# Refining a minibinder against a GntR family transcriptional regulator

The binder covers a patch of helices and loops on a GntR family transcriptional regulator. This surface runs from a histidine-bearing stretch near the target's N terminus, across a largely hydrophobic middle, to a rim with several charged side chains.

Target sequence: MKTLAQNVTDTLRDWILHGHVRPGGRLEEVPLAEQLGVSRTPVRAALGILASEGLIDHQPKRGYLVRAFNMEEIVAAYEVRSVLEGLACRNTAARGLTDEQVQRLRASLAEGDRILASGQLRPEDHEPYQQMNVTIHDTLLMASGNPWVTRFAEQAQNIPYASDRIVLWDDHAIILRSHGDHHRIIEAVIARDSHRAEQLMREHVYYAGIILRRNYERLLEAGDTAPGARPAQRPAAAAVPSPL

Starting binder, 94 residues: MKHMLRAIKRLIKFFKKHDPELAEIAQEFYDVFASSGAKNIAEIDESNIDLVIKLNASILQFLKTDEKNKMTVEEYKDLRKLQFLLHSRILQSQ

All structures here, and all gains, losses and neutral effects, are computed rather than measured. Each round makes replacements in the baseline, the best design so far.

## Helix 3 and the target's histidines

Round 1 puts methionine in place of Leu60 and tyrosine in place of Ser93. Against the baseline, the pair is predicted to make a far poorer binder. Leu60, in helix 3, rests against target His18, while Ser93, in the binder's tail, grazes target Arg22 and Pro23. The variant cannot be placed reliably on the target, so no contacts explain the loss.

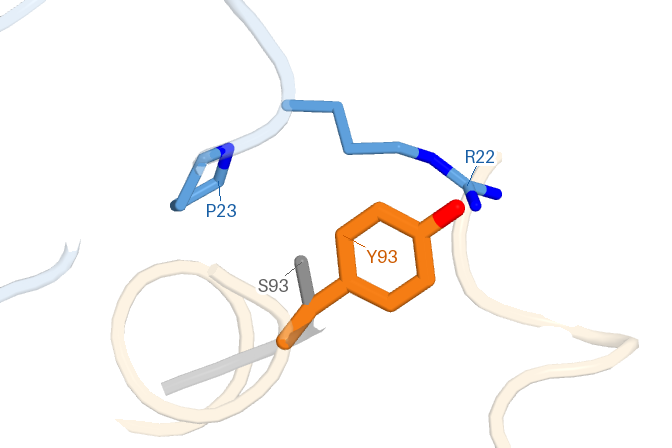
Tyrosine in place of Ser93, overlaid on the earlier pose, with the old side chain gray, the new one orange and target Arg22 and Pro23 blue. The close-ups each come from a single predicted structure, whose polar contacts are dashed; some don't hold up in repeat predictions, and the text doesn't count them.

If the binder takes on only tyrosine in place of Leu60, its predicted engagement is enhanced. The larger ring keeps target His18 and reaches His20, and an aromatic side chain with a polar tip plausibly suits these histidines. Binder Asn56 also gains a hydrogen bond to the backbone of target Gly19. Tyr60 joins the baseline.

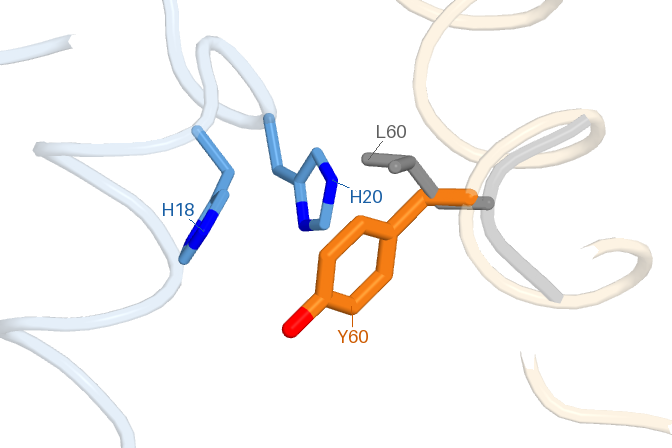
Tyrosine in place of Leu60, beside target His18 and His20.

Round 3 tries tyrosine in place of Asn56 and leucine in place of Lys77. According to the prediction, this variant binds far worse. Asn56 hydrogen-bonds to the target backbone at His18 and Gly19, and Lys77 lies against target Trp169. A bulky ring may fit poorly so near the backbone, but without a dependable pose the cause stays open.

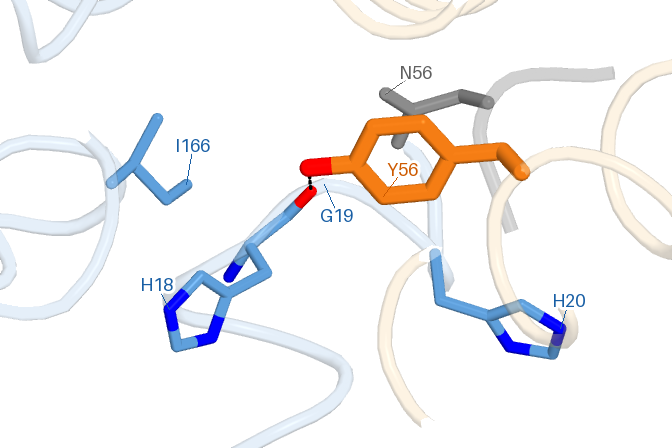
Tyrosine in place of Asn56, near target His18, Gly19 and His20.

## Helix 5, from the rim inward

With lysine in place of Met1 and phenylalanine in place of Tyr76, the binder is expected to bind much as before. Phe76 still sits against target Pro123 and His126, so the hydrogen bond from tyrosine's hydroxyl to His126 appears dispensable. Position 1 loses only a glancing contact. Neutral variants like this one, and poorer ones, are not carried forward.

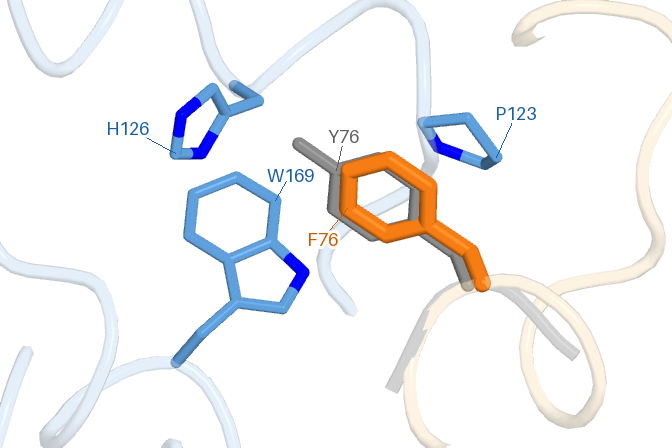
Phenylalanine in place of Tyr76, with target Pro123, His126 and Trp169.

Asparagine in place of His3, with serine in place of Arg80, is predicted to leave binding about unchanged. His3 has little contact to lose. Arg80 forms a salt bridge with target Asp164 and leans on Trp169, whereas serine merely brushes that loop. Salt bridges often add little because water competes for both charges, which may apply here.

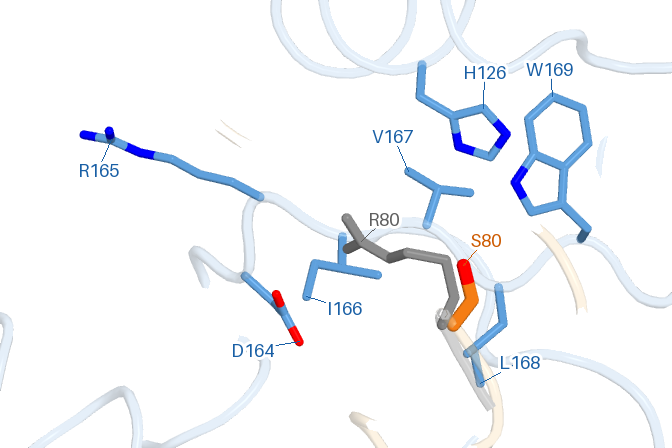
Serine in place of Arg80, near target His126, Asp164 and Trp169.

If the binder takes on asparagine in place of Lys81 and threonine in place of His87, its modelled engagement improves. Asn81 stays against target Leu219 and adds a hydrogen bond to Asp170. The smaller Thr87 gives up a hydrogen bond to the backbone of target Leu17 but still nestles against His18 and Tyr161. Neither replacement is tested alone, and both enter the baseline.

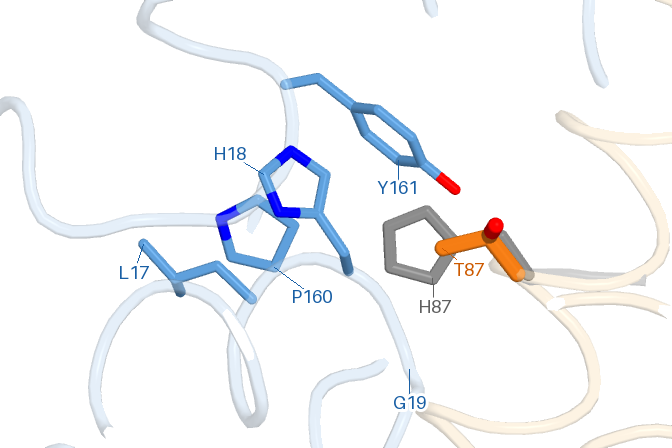
Threonine in place of His87, with target Leu17, His18 and Tyr161.

Round 7 puts serine in place of Val73 and isoleucine in place of Leu91. By the prediction, this variant binds about as well as the baseline. Ser73 trades packing against target Leu121 for a hydrogen bond to its backbone. Ile91 remains hydrophobic and keeps the main-chain hydrogen bond with target Phe69, which may explain the tolerance.

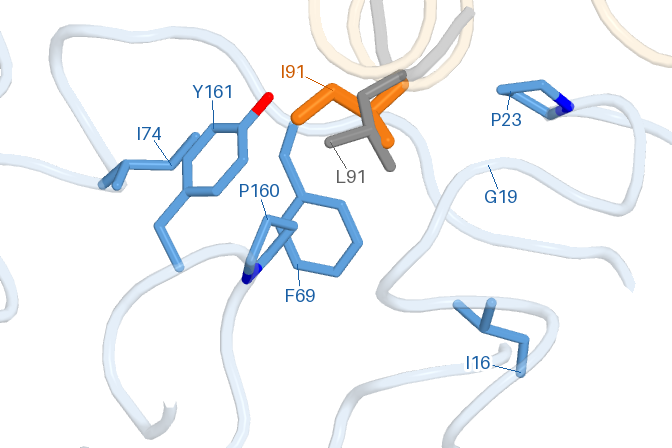
Isoleucine in place of Leu91, among target Phe69, Pro160 and Tyr161.

With tyrosine in place of both Met1 and Thr87, the binder is expected to bind far less avidly. In the baseline, Met1 shares a backbone hydrogen bond with target Gly223, and Thr87 lies against target His18 and Tyr161. No trustworthy pose emerges for the variant. Crowding at position 87 is plausible, but the two replacements cannot be separated.

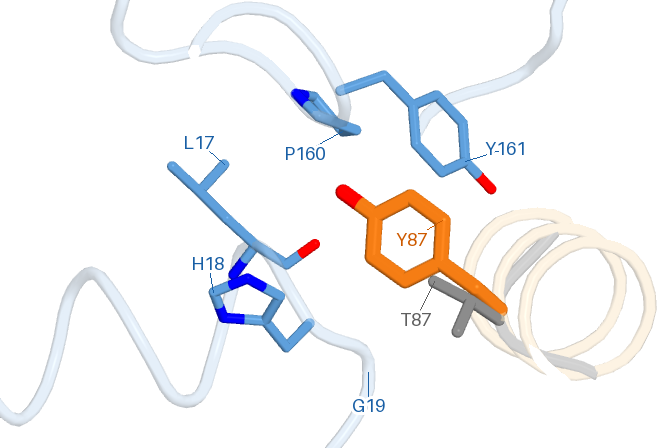
Tyrosine in place of Thr87, overlaid on the earlier pose, near target His18 and Tyr161.

## The hydrophobic middle and neighbouring helix 3

Against the baseline, tryptophan in place of Ala57 plus methionine in place of Ser88 is predicted to make a better binder. Ala57 hardly reaches target His20, while Trp57 covers both it and Trp15. Met88 sacrifices serine's hydrogen bonding to target Tyr161 but packs among Met71, Ile74, Tyr161 and Tyr216, probably a good setting for a flexible nonpolar chain. Binder Tyr60 also picks up a hydrogen bond to target Asp14. Both replacements are kept.

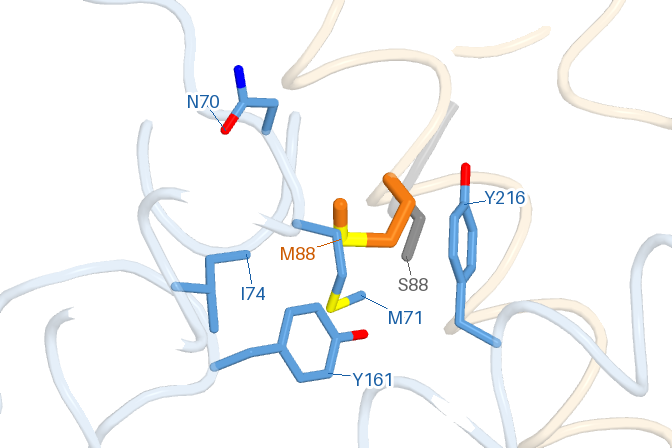
Methionine in place of Ser88, among target Met71, Ile74, Tyr161 and Tyr216.

If the binder takes on glutamine in place of Ile53 and leucine in place of Phe84, its computed engagement is roughly preserved. Gln53 stays against target Arg22 and exchanges packing on His20 for hydrogen bonds to the nearby backbone. Leu84 retains target Tyr161, Leu212 and Tyr216 but loses Met71, Leu168 and Leu219. A smaller hydrophobic residue may suffice, or the replacements may offset each other.

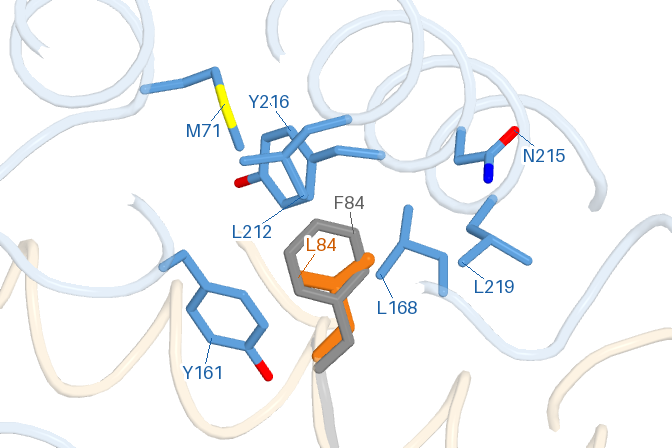
Leucine in place of Phe84, with target Met71, Tyr161, Leu212 and Tyr216.

Round 11 puts alanine in place of both Trp57 and Ile90. The prediction has this variant binding much like the baseline. Ala57 loses target Trp15 but touches His20, and Ala90 still meets target Gly19. This hints that Met88 supplies much of the gain in round 9, although the change at position 90 prevents a clean comparison.

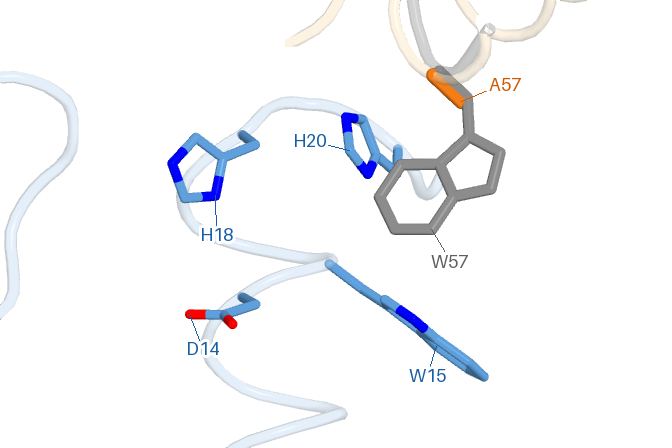
Alanine in place of Trp57, near target Trp15 and His20.

With asparagine in place of Tyr60, the binder is expected to bind about as before. Tyrosine's contacts with target Asp14 and His18 give way to packing and a hydrogen bond with His20. In this baseline the ring seems unnecessary, perhaps because a smaller polar group can also engage the histidine patch.

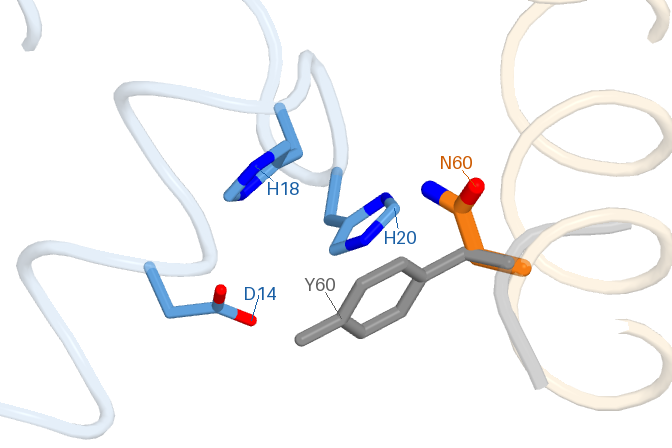
Asparagine in place of Tyr60, with target Asp14, His18 and His20.

Histidine in place of Met1, with tyrosine in place of Met88, is predicted to make a poorer binder. His1 loses the backbone hydrogen bond with target Gly223. Tyr88 hydrogen-bonds to the backbone of target Met71 but leaves Tyr161, and binder Lys77, Phe84 and Leu85 each lose some contact. The rigid ring may nudge helix 5, though its effect is not isolated.

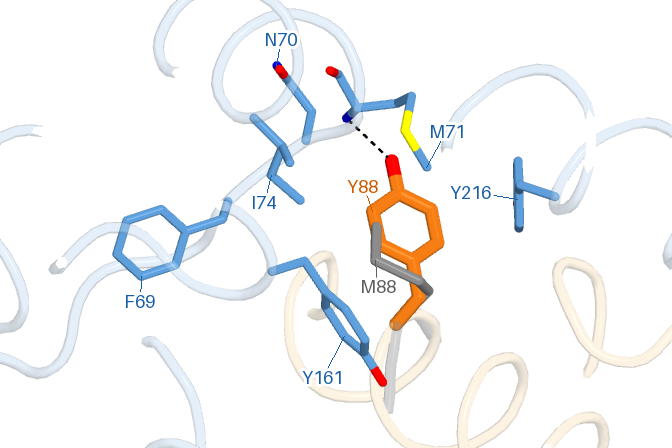
Tyrosine in place of Met88, among target Asn70, Met71, Ile74 and Tyr216.

If the binder takes on proline in place of Phe84 and leucine in place of Gln92, its predicted engagement is severely impaired. Pro84 only skims target Tyr161, abandoning phenylalanine's broad hydrophobic contact, and the binder shifts on the target. Leu92 keeps target Asn70 and adds Tyr216. Proline, which also disrupts helices, is the likelier cause.

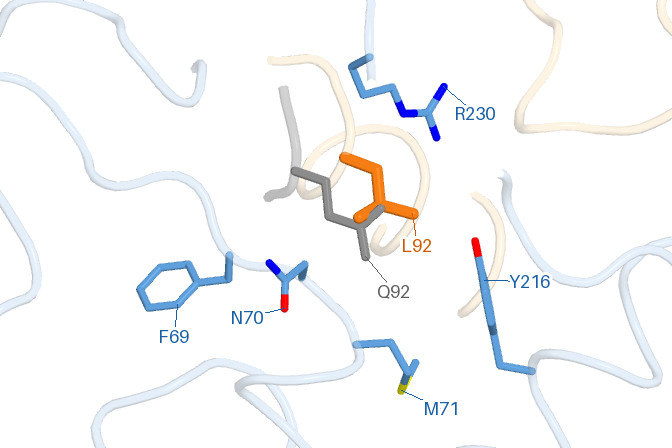
Leucine in place of Gln92, near target Asn70 and Tyr216.

Round 15 puts histidine in place of Ile53 and tyrosine in place of Asn56. According to the prediction, the variant binds worse. Both new residues hydrogen-bond to the target backbone, but His53 no longer packs against target His20, and binder Trp57, Tyr60 and Thr87 lose contacts nearby. Both variants carrying Tyr56 fare poorly, suggesting, without proving, that bulk there unsettles its neighbours.

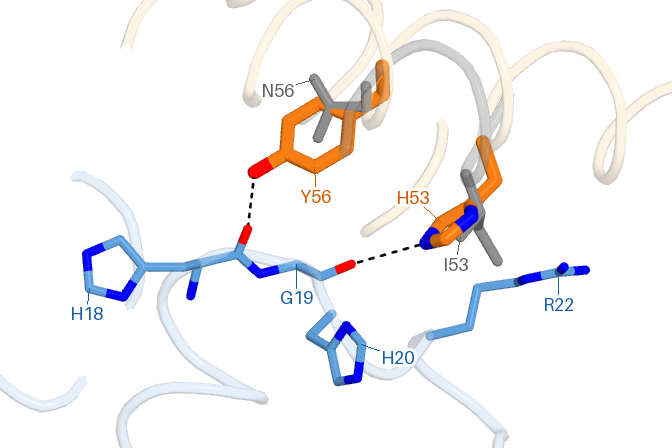
Histidine in place of Ile53 and tyrosine in place of Asn56, with target His18, Gly19, His20 and Arg22.

With arginine in place of Phe84, the binder is expected to bind far less avidly. Arg84 forms a salt bridge with target Asp170 and hydrogen bonds with Tyr161 and Leu168, yet leaves Met71, Leu212, Tyr216 and Leu219. Because this replacement stands alone, the loss traces to position 84, where new polar contacts apparently cannot repay lost hydrophobic packing.

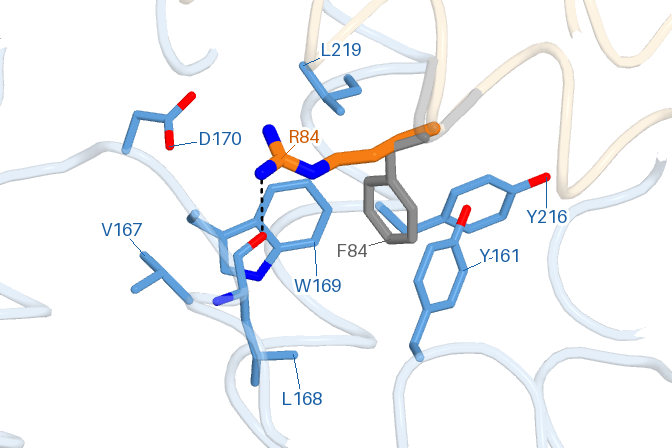
Arginine in place of Phe84, near target Tyr161, Leu168, Trp169 and Asp170.

## The whole interface

The best design is the baseline set in round 9, which carries Trp57, Tyr60, Asn81, Thr87 and Met88 and is predicted to bind far better than the start.

Its sequence: MKHMLRAIKRLIKFFKKHDPELAEIAQEFYDVFASSGAKNIAEIDESNIDLVIKLNWSIYQFLKTDEKNKMTVEEYKDLRNLQFLLTMRILQSQ

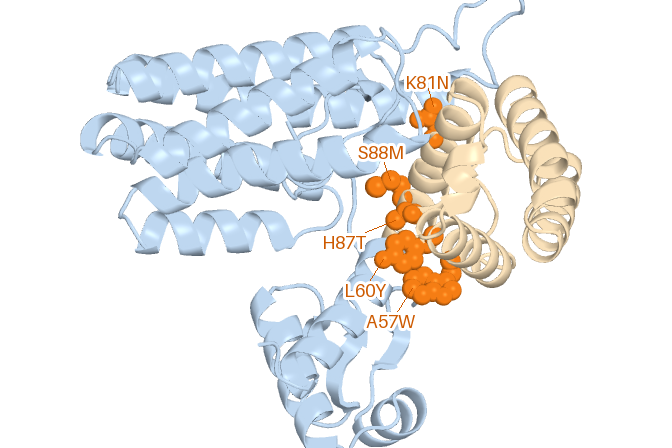
The whole complex, with the target pale blue, the binder pale orange and side chains that differ from the start as orange spheres.

The predictions favor a hydrophobic face on binder helix 5, with phenylalanine at 84 and methionine at 88 meeting the surface around target Met71, Tyr161 and Tyr216. Beside them, they favor the pairing of a hydrogen-bonding asparagine at 81 with a compact threonine at 87. On helix 3, they favor keeping the small Asn56 against the target backbone and giving position 60 a side chain able to hydrogen-bond, such as tyrosine or asparagine. Binder positions 57, 73, 76, 80, 90 and 91 appear more forgiving.

The clearest thing to avoid is arginine at 84. Proline there and tyrosine at 56, 87 or 88 also look unfavorable, though that evidence comes only from paired replacements.